Q: The target is a putative CheW protein from Halanaerobiales, and the binder is a minibinder of 82 residues. Every "better" or "worse" here, like every structure, comes from computed interface scores, not from measured binding.
Target sequence: MQVSTEEKDVNLEARKQFVIFQLGEEEYGVSITNSKEIIKPTKITNVPNTPDYVLGVINLRGQIVPVVDLRKRFNIKGADTDKQRIITVEVKGNLIGLMVDGVNEVVWFEESKIESAPEVDTDIKQEYIAGIGKIDERLIVLIDLEKLLFEDKEIEASI
Starting binder sequence: QEIKDFKALRTDKEDADLAVGYFKYGKYYYNFAIRKSDKKISIKLTKYDKNGKKLGRKYFELDPNIKLTYEKIKEILQELVQ

The two are predicted to dock like this:
């Protein structure tokens, strides 16, 4: 009888997987487990008394879905293009659309390739950052969707 | 041998112009990105070992007239990994 020394397969539950998207010149990621679909931008119905990064709502097959423009939310410069997409995510039973400049890929990050975001002397909201993912020569800011969507009073009020 | 654990986020149920996701085939894991333009369907396929180490990346091009449904995308990927 031959003794096997093969390691156990790494399953998807042991790794974090992220949808990687563009905001200006930078790459960001959100958990694929929260992600439902990608849609082309469609007519957004404006909602009064919201910040400019809360674009309004869309009707997605009869469901009203608020849309947050992440480039504007993080004060990132860029121009609208035909590559813009809305990534729909579900968090705590709420479906929200994230307007992004483009969707690049899905990436598996080994846990050793995800670093904690260090405290920086900036206006970046570090509590919204789940970590910094490294792949090849790229640094990708990984977003904590629960904190982003439910600890931002303006977004939470729009849900 | 067949693709397992297939997941695709895509722009349109009937004919996607963008699809991204992952699957398992044999002992390997893959991420993919599929984009359709007027000229072509472009596919980027990244291969990983069981420990998550990137083993390589391949690019493919297909006829833009192919309709990219969920089942067609899975069928295409099955053919590319064989």
Take D5N first. D5 sits in a binder loop and has no lasting contact with the target. What does the mutation do?

A: It is computed to be neutral, so the start remains the incumbent. N5 now rests against the target's V10, and the binder's N31 picks up hydrogen bonds to the target's Q17 and to the backbone of W108. These additions bring no predicted gain. Losing a negative charge here seems to matter little, perhaps because the target offers D5 no charged partner.

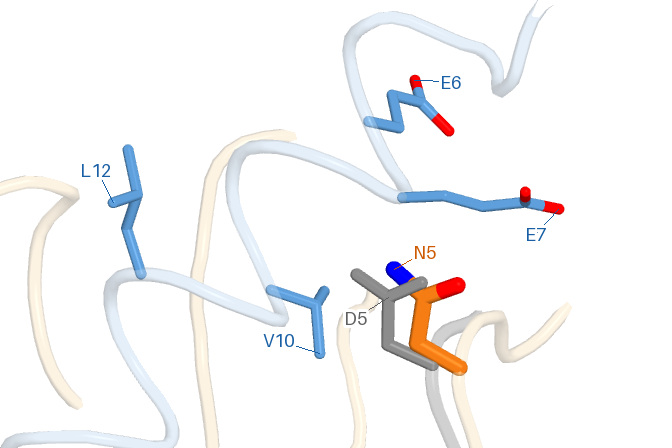
Close-up of D5N, with the old side chain in gray, the new one in orange and target residues including V10 and E6 in blue. Only one of the repeated predictions is pictured each time, with dashes for its possible hydrogen bonds; only those that persist from model to model count as bonds in the text.

Q: Next is K24R, on binder strand 2, where K24 touches nothing on the target for long. Does arginine change anything?

A: No, the mutant ranks level with the incumbent, which stays. R24 finds no lasting target contact either. K7 of the binder gains a hydrogen bond to the backbone of the target's I32, but the ranking does not move. The swap keeps the positive charge, so a flat result is unsurprising.

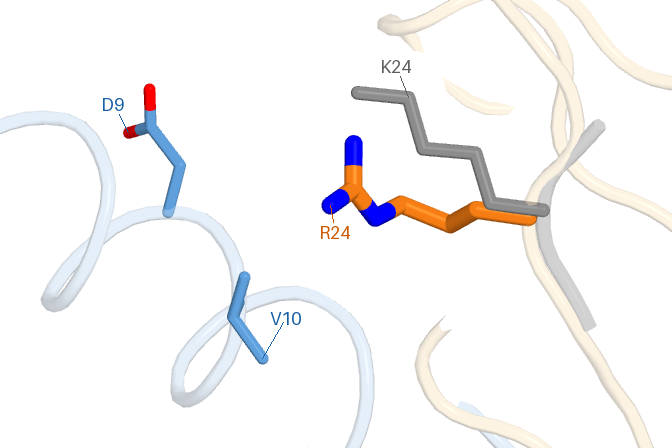
Close-up of K24R, with the target's D9 and V10 drawn.

Q: Now T46I, on binder strand 4. T46 also lacks a lasting target contact. How does the mutant rank?

A: It ranks higher than the incumbent and replaces it, so I46 is carried forward. The direct contact is thin: I46 only grazes the target's E105. Elsewhere, the binder's N31 now bonds to Q17 and to the backbone of W108 and lies against V107, all on the target. D5N showed two of those same N31 bonds without a gain, so the contacts do not really explain this one.

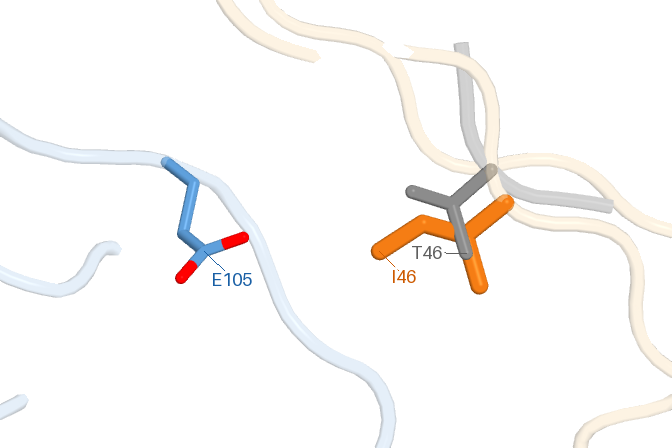
Close-up of T46I, with the target's E105 drawn.

Q: Consider a triple mutant: L9T on strand 1, with T11W and N51I in loops. L9 lies against the target's I32, S35, K36 and I38, T11 touches I38, and N51 grazes W108 and E110. What happens?

A: A large predicted loss, so the incumbent stands. T9 no longer reaches I32, W11 has no lasting target contact, and I51 grazes the same two residues as N51 did. The whole binder also shifts in its predicted pose: V20 loses E105 and N31 loses V107. Trading the greasy L9 for a small polar side chain may contribute, but three mutations arrive together and none can be blamed alone.

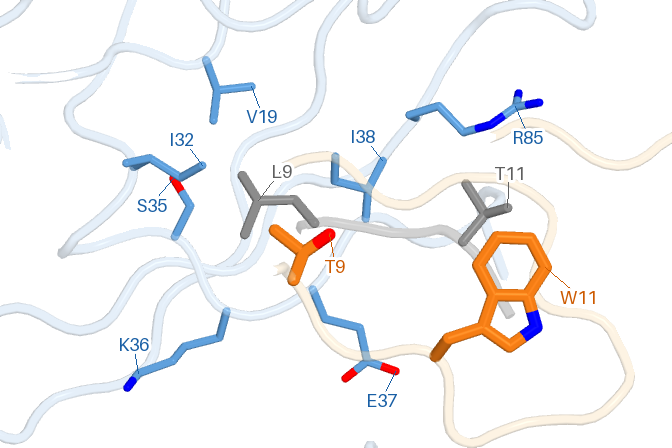
Close-up of L9T and T11W, with target residues including I32, S35, K36 and I38 drawn.

Q: What about K7R, on strand 1? K7 hydrogen-bonds to the backbone of the target's S35.

A: It makes no predicted difference, and the incumbent keeps K7. R7 holds the same bond to S35, and the binder's D17 gains a salt bridge with the target's R85. Lysine and arginine are both positive and both able to make this bond, which probably explains the tie.

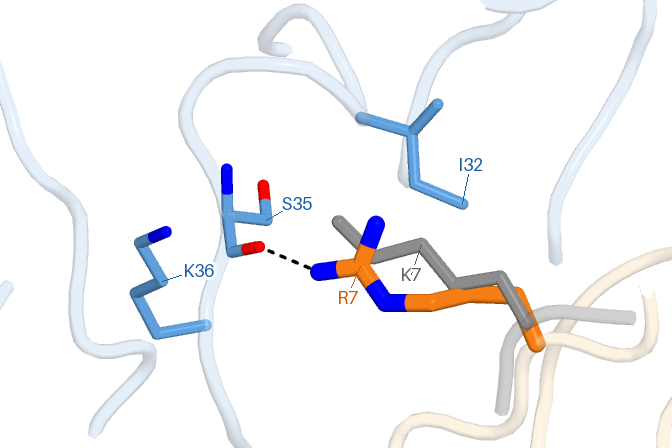
Close-up of K7R, with the target's I32, S35 and K36 drawn.

Q: And E14D, in a loop, where E14 has no lasting target contact?

A: Level with the incumbent, which is kept. D14 does not engage the target either. The charge is unchanged and only the length differs, so there is little for the interface to feel.

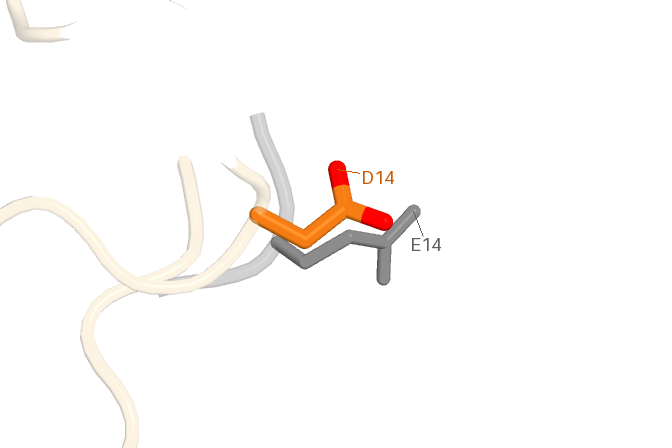
Close-up of E14D, where no target residue is close enough to be drawn.

Q: E71Y changes charge to aromatic on the binder's helix. E71 has no lasting target contact. Does tyrosine find one?

A: It does not, and the mutant is predicted to be on a par with the incumbent, which stays. With neither side chain engaging the target, even a drastic change of chemistry appears to go unnoticed.

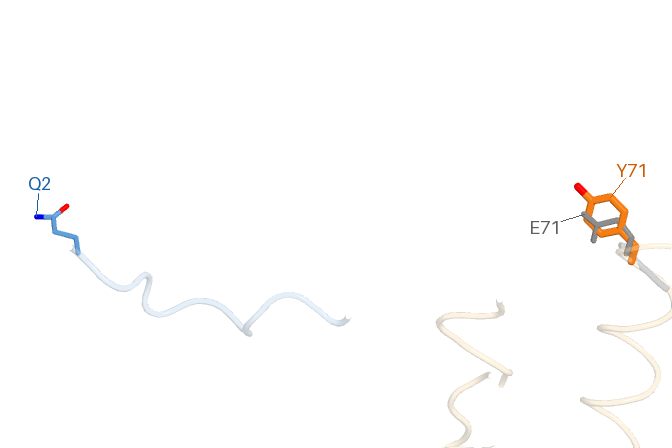
Close-up of E71Y, with the target's Q2 drawn.

Q: V20I is subtler. V20, on strand 2, sits against the target's E105 and V106. Is a larger side chain favorable?

A: It is computed to be neither favorable nor unfavorable, so V20 remains in the incumbent. I20 keeps both neighbors and adds the target's I38. Since both residues are nonpolar, valine may already supply most of what this spot needs.

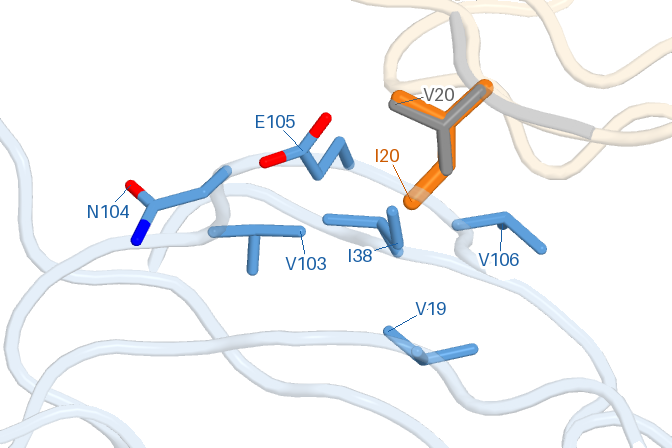
Close-up of V20I, with target residues including I38, E105 and V106 drawn.

Q: N31Y comes next, in the middle of strand 3. N31 bonds to the target's Q17 and to the backbone of W108, and lies against V106 and V107. Can tyrosine take over?

A: The prediction is a large loss, and the incumbent keeps N31. The model cannot place Y31 with confidence, so no replacement contacts can be listed. A likely reason is size: a bulky aromatic ring takes the place of a compact polar side chain that is in close contact on several sides.

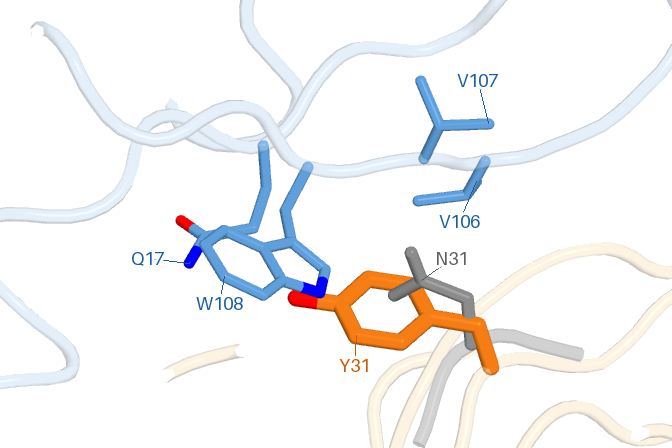
Close-up of N31Y, with the target's Q17, V106, V107 and W108 drawn.

Q: Two places along the same strand is Y29, which contacts the target's E13 and W108. What does Y29E do?

A: The mutant ranks lower, and the incumbent stays. E29 still touches W108 and gains a hydrogen bond to Q17, but its contact with E13 disappears. The plain inference is charge: a negative side chain is a poor choice beside the target's own negative E13.

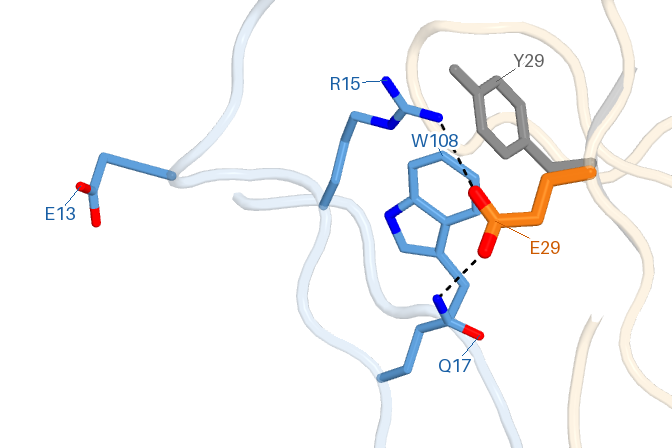
Close-up of Y29E, with the target's E13, R15, Q17 and W108 drawn.

Q: Back on the helix, what does E71H give?

A: No predicted change, so the incumbent still has E71. H71 makes no lasting target contact, just like glutamate and tyrosine before it. The position seems to lie outside the working interface.

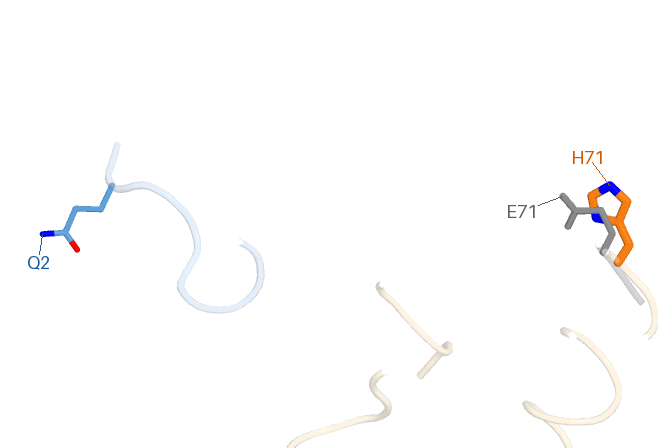
Close-up of E71H, with the target's Q2 drawn.

Q: Another triple mutant combines R10L, N31Y and K44Q. R10, on strand 1, grazes the target's E37 and I38. K44, on strand 4, forms a salt bridge with E105 but also sits near the like-charged R138. How does the set fare?

A: Far lower than the incumbent, which is retained. None of the three new side chains is placed confidently. N31Y alone already brings a large predicted loss, so it could account for this result. Q44 cannot form the salt bridge to E105, but what R10L and K44Q each contribute remains unknown.

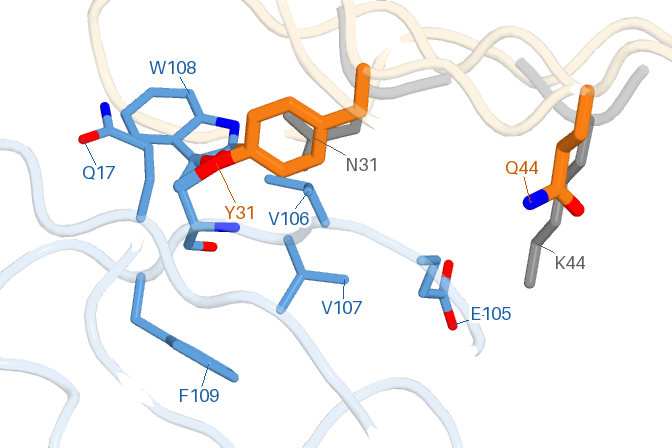
Close-up of N31Y and K44Q, with target residues including Q17, E105 and W108 drawn.

Q: Y29Q returns to strand 3 with a side chain that is polar but uncharged. Same question.

A: This one ties with the incumbent, and Y29 stays. Q29 makes the contacts E29 made, a hydrogen bond to Q17 and contact with W108, and it also loses E13. The tie supports the charge explanation for Y29E, because glutamine is close to glutamate in size but neutral. Some bonds rearrange nearby: D17 gains R85, while K7 loses its bond to S35.

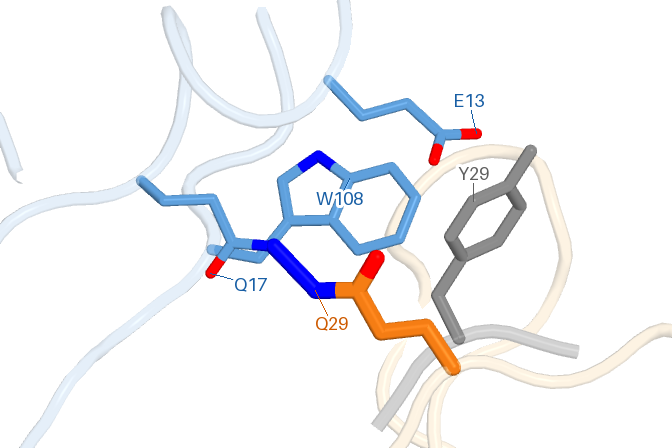
Close-up of Y29Q, with the target's E13, Q17 and W108 drawn.

Q: Now K7R, S37D and K54N together. K7 bonds to the backbone of S35, S37 on strand 3 has no lasting target contact, and K54, in a loop, forms a salt bridge with the target's D136.

A: A predicted gain: all three mutations enter the incumbent. R7 bonds to the backbone of both I32 and S35, D37 stays free of the target, and N54 gives up the salt bridge. The binder's A33 gains contact with E105, while T11 and L18 lose I38. K7R alone was neutral, and the other two are never tested separately, so the credit cannot be assigned. The contacts do not settle it.

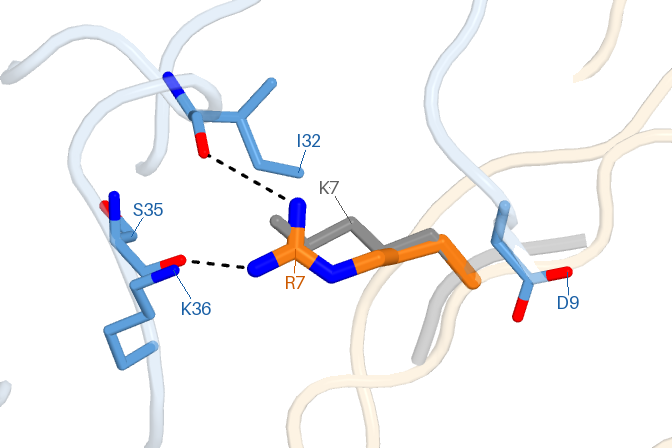
Close-up of K7R from this mutant, with the target's D9, I32, S35 and K36 drawn.

Q: From that incumbent, N54I puts a nonpolar side chain in the loop where N54 has no lasting contact. What follows?

A: The mutant ranks higher and becomes the incumbent, with I54 carried forward. I54 now rests against the target's I135. Two nonpolar side chains meeting, where asparagine met nothing, is a reasonable explanation.

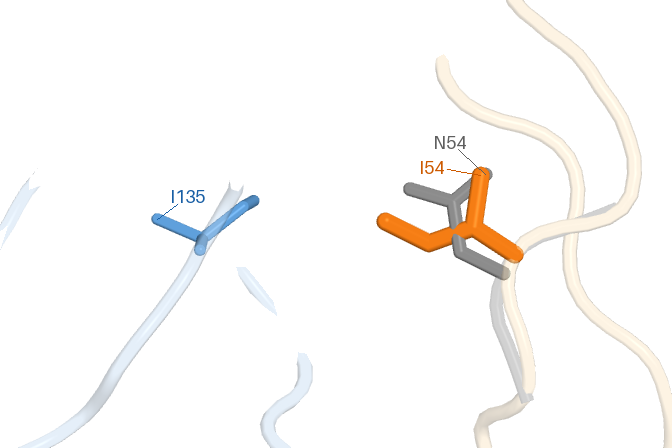
Close-up of N54I, with the target's I135 drawn.

Q: T11V is another loop mutation toward a nonpolar side chain. T11 grazes the target's I38 and R85. Does valine do more?

A: It makes more contact but is predicted to rank the same, so T11 stays. V11 sits against I38, K40 and R85. Meanwhile L9 loses S35 and D17 loses its salt bridge with R85, which may offset the added contact.

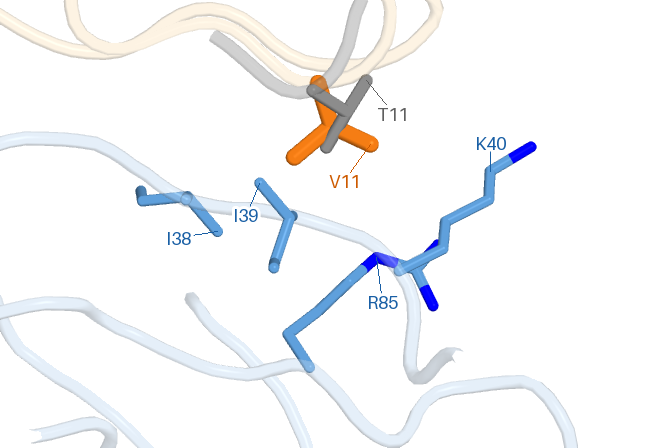
Close-up of T11V, with the target's I38, I39, K40 and R85 drawn.

Q: And R10S, on strand 1, where R10 only grazes the target's I38?

A: Again no predicted change, and the incumbent keeps R10. S10 grazes I38 in the same way. Arginine's length and charge seem to earn little here.

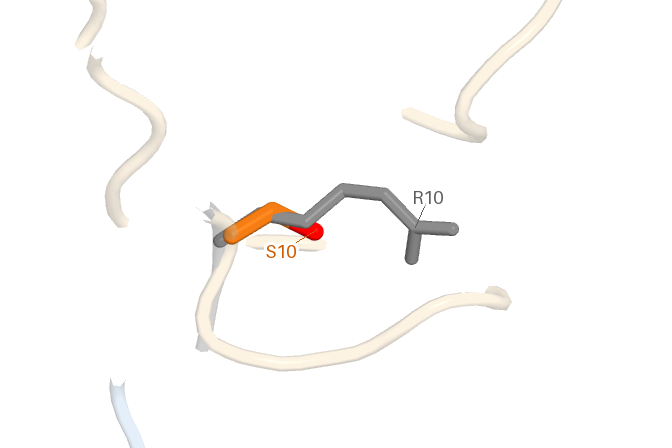
Close-up of R10S, where no target residue is close enough to be drawn.

Q: Which design is best overall, then?

A: The incumbent carrying K7R, S37D, T46I and K54I. It is predicted to rank far above the start, with a confidently modelled interface.
Final binder sequence: QEIKDFRALRTDKEDADLAVGYFKYGKYYYNFAIRKDDKKISIKLIKYDKNGKILGRKYFELDPNIKLTYEKIKEILQELVQ

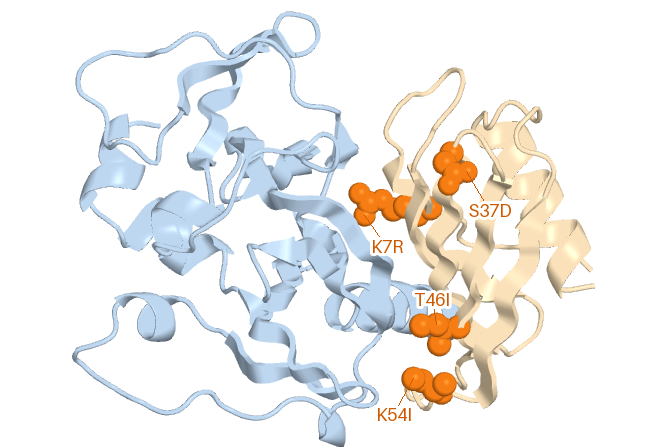
The whole final complex, with the target in pale blue, the binder in pale orange and the side chains that differ from the start as orange spheres.

Q: What does this target want from a binder?

A: The predictions favor a compact polar residue at the center of strand 3. N31 bonds to the target's Q17 and to the backbone of W108, and tyrosine there is strongly unfavorable. At 29, tyrosine or glutamine serves equally well, but a negative charge near E13 should be avoided. Position 20 needs a nonpolar side chain against E105 and V106, and valine suffices. L9 covers I32, S35, K36 and I38 and looks worth keeping, though its only test came within a triple mutant.

At 7, lysine and arginine both work, bonding to the target's backbone. At 54, isoleucine against I135 is favored over asparagine; it has not been compared directly with the original lysine. I46 is also favored, for reasons the contacts leave unclear. Positions 24 and 71 tolerate the changes tried, so they offer little leverage. More contact alone is no guide: V20I and T11V both add some without a predicted gain.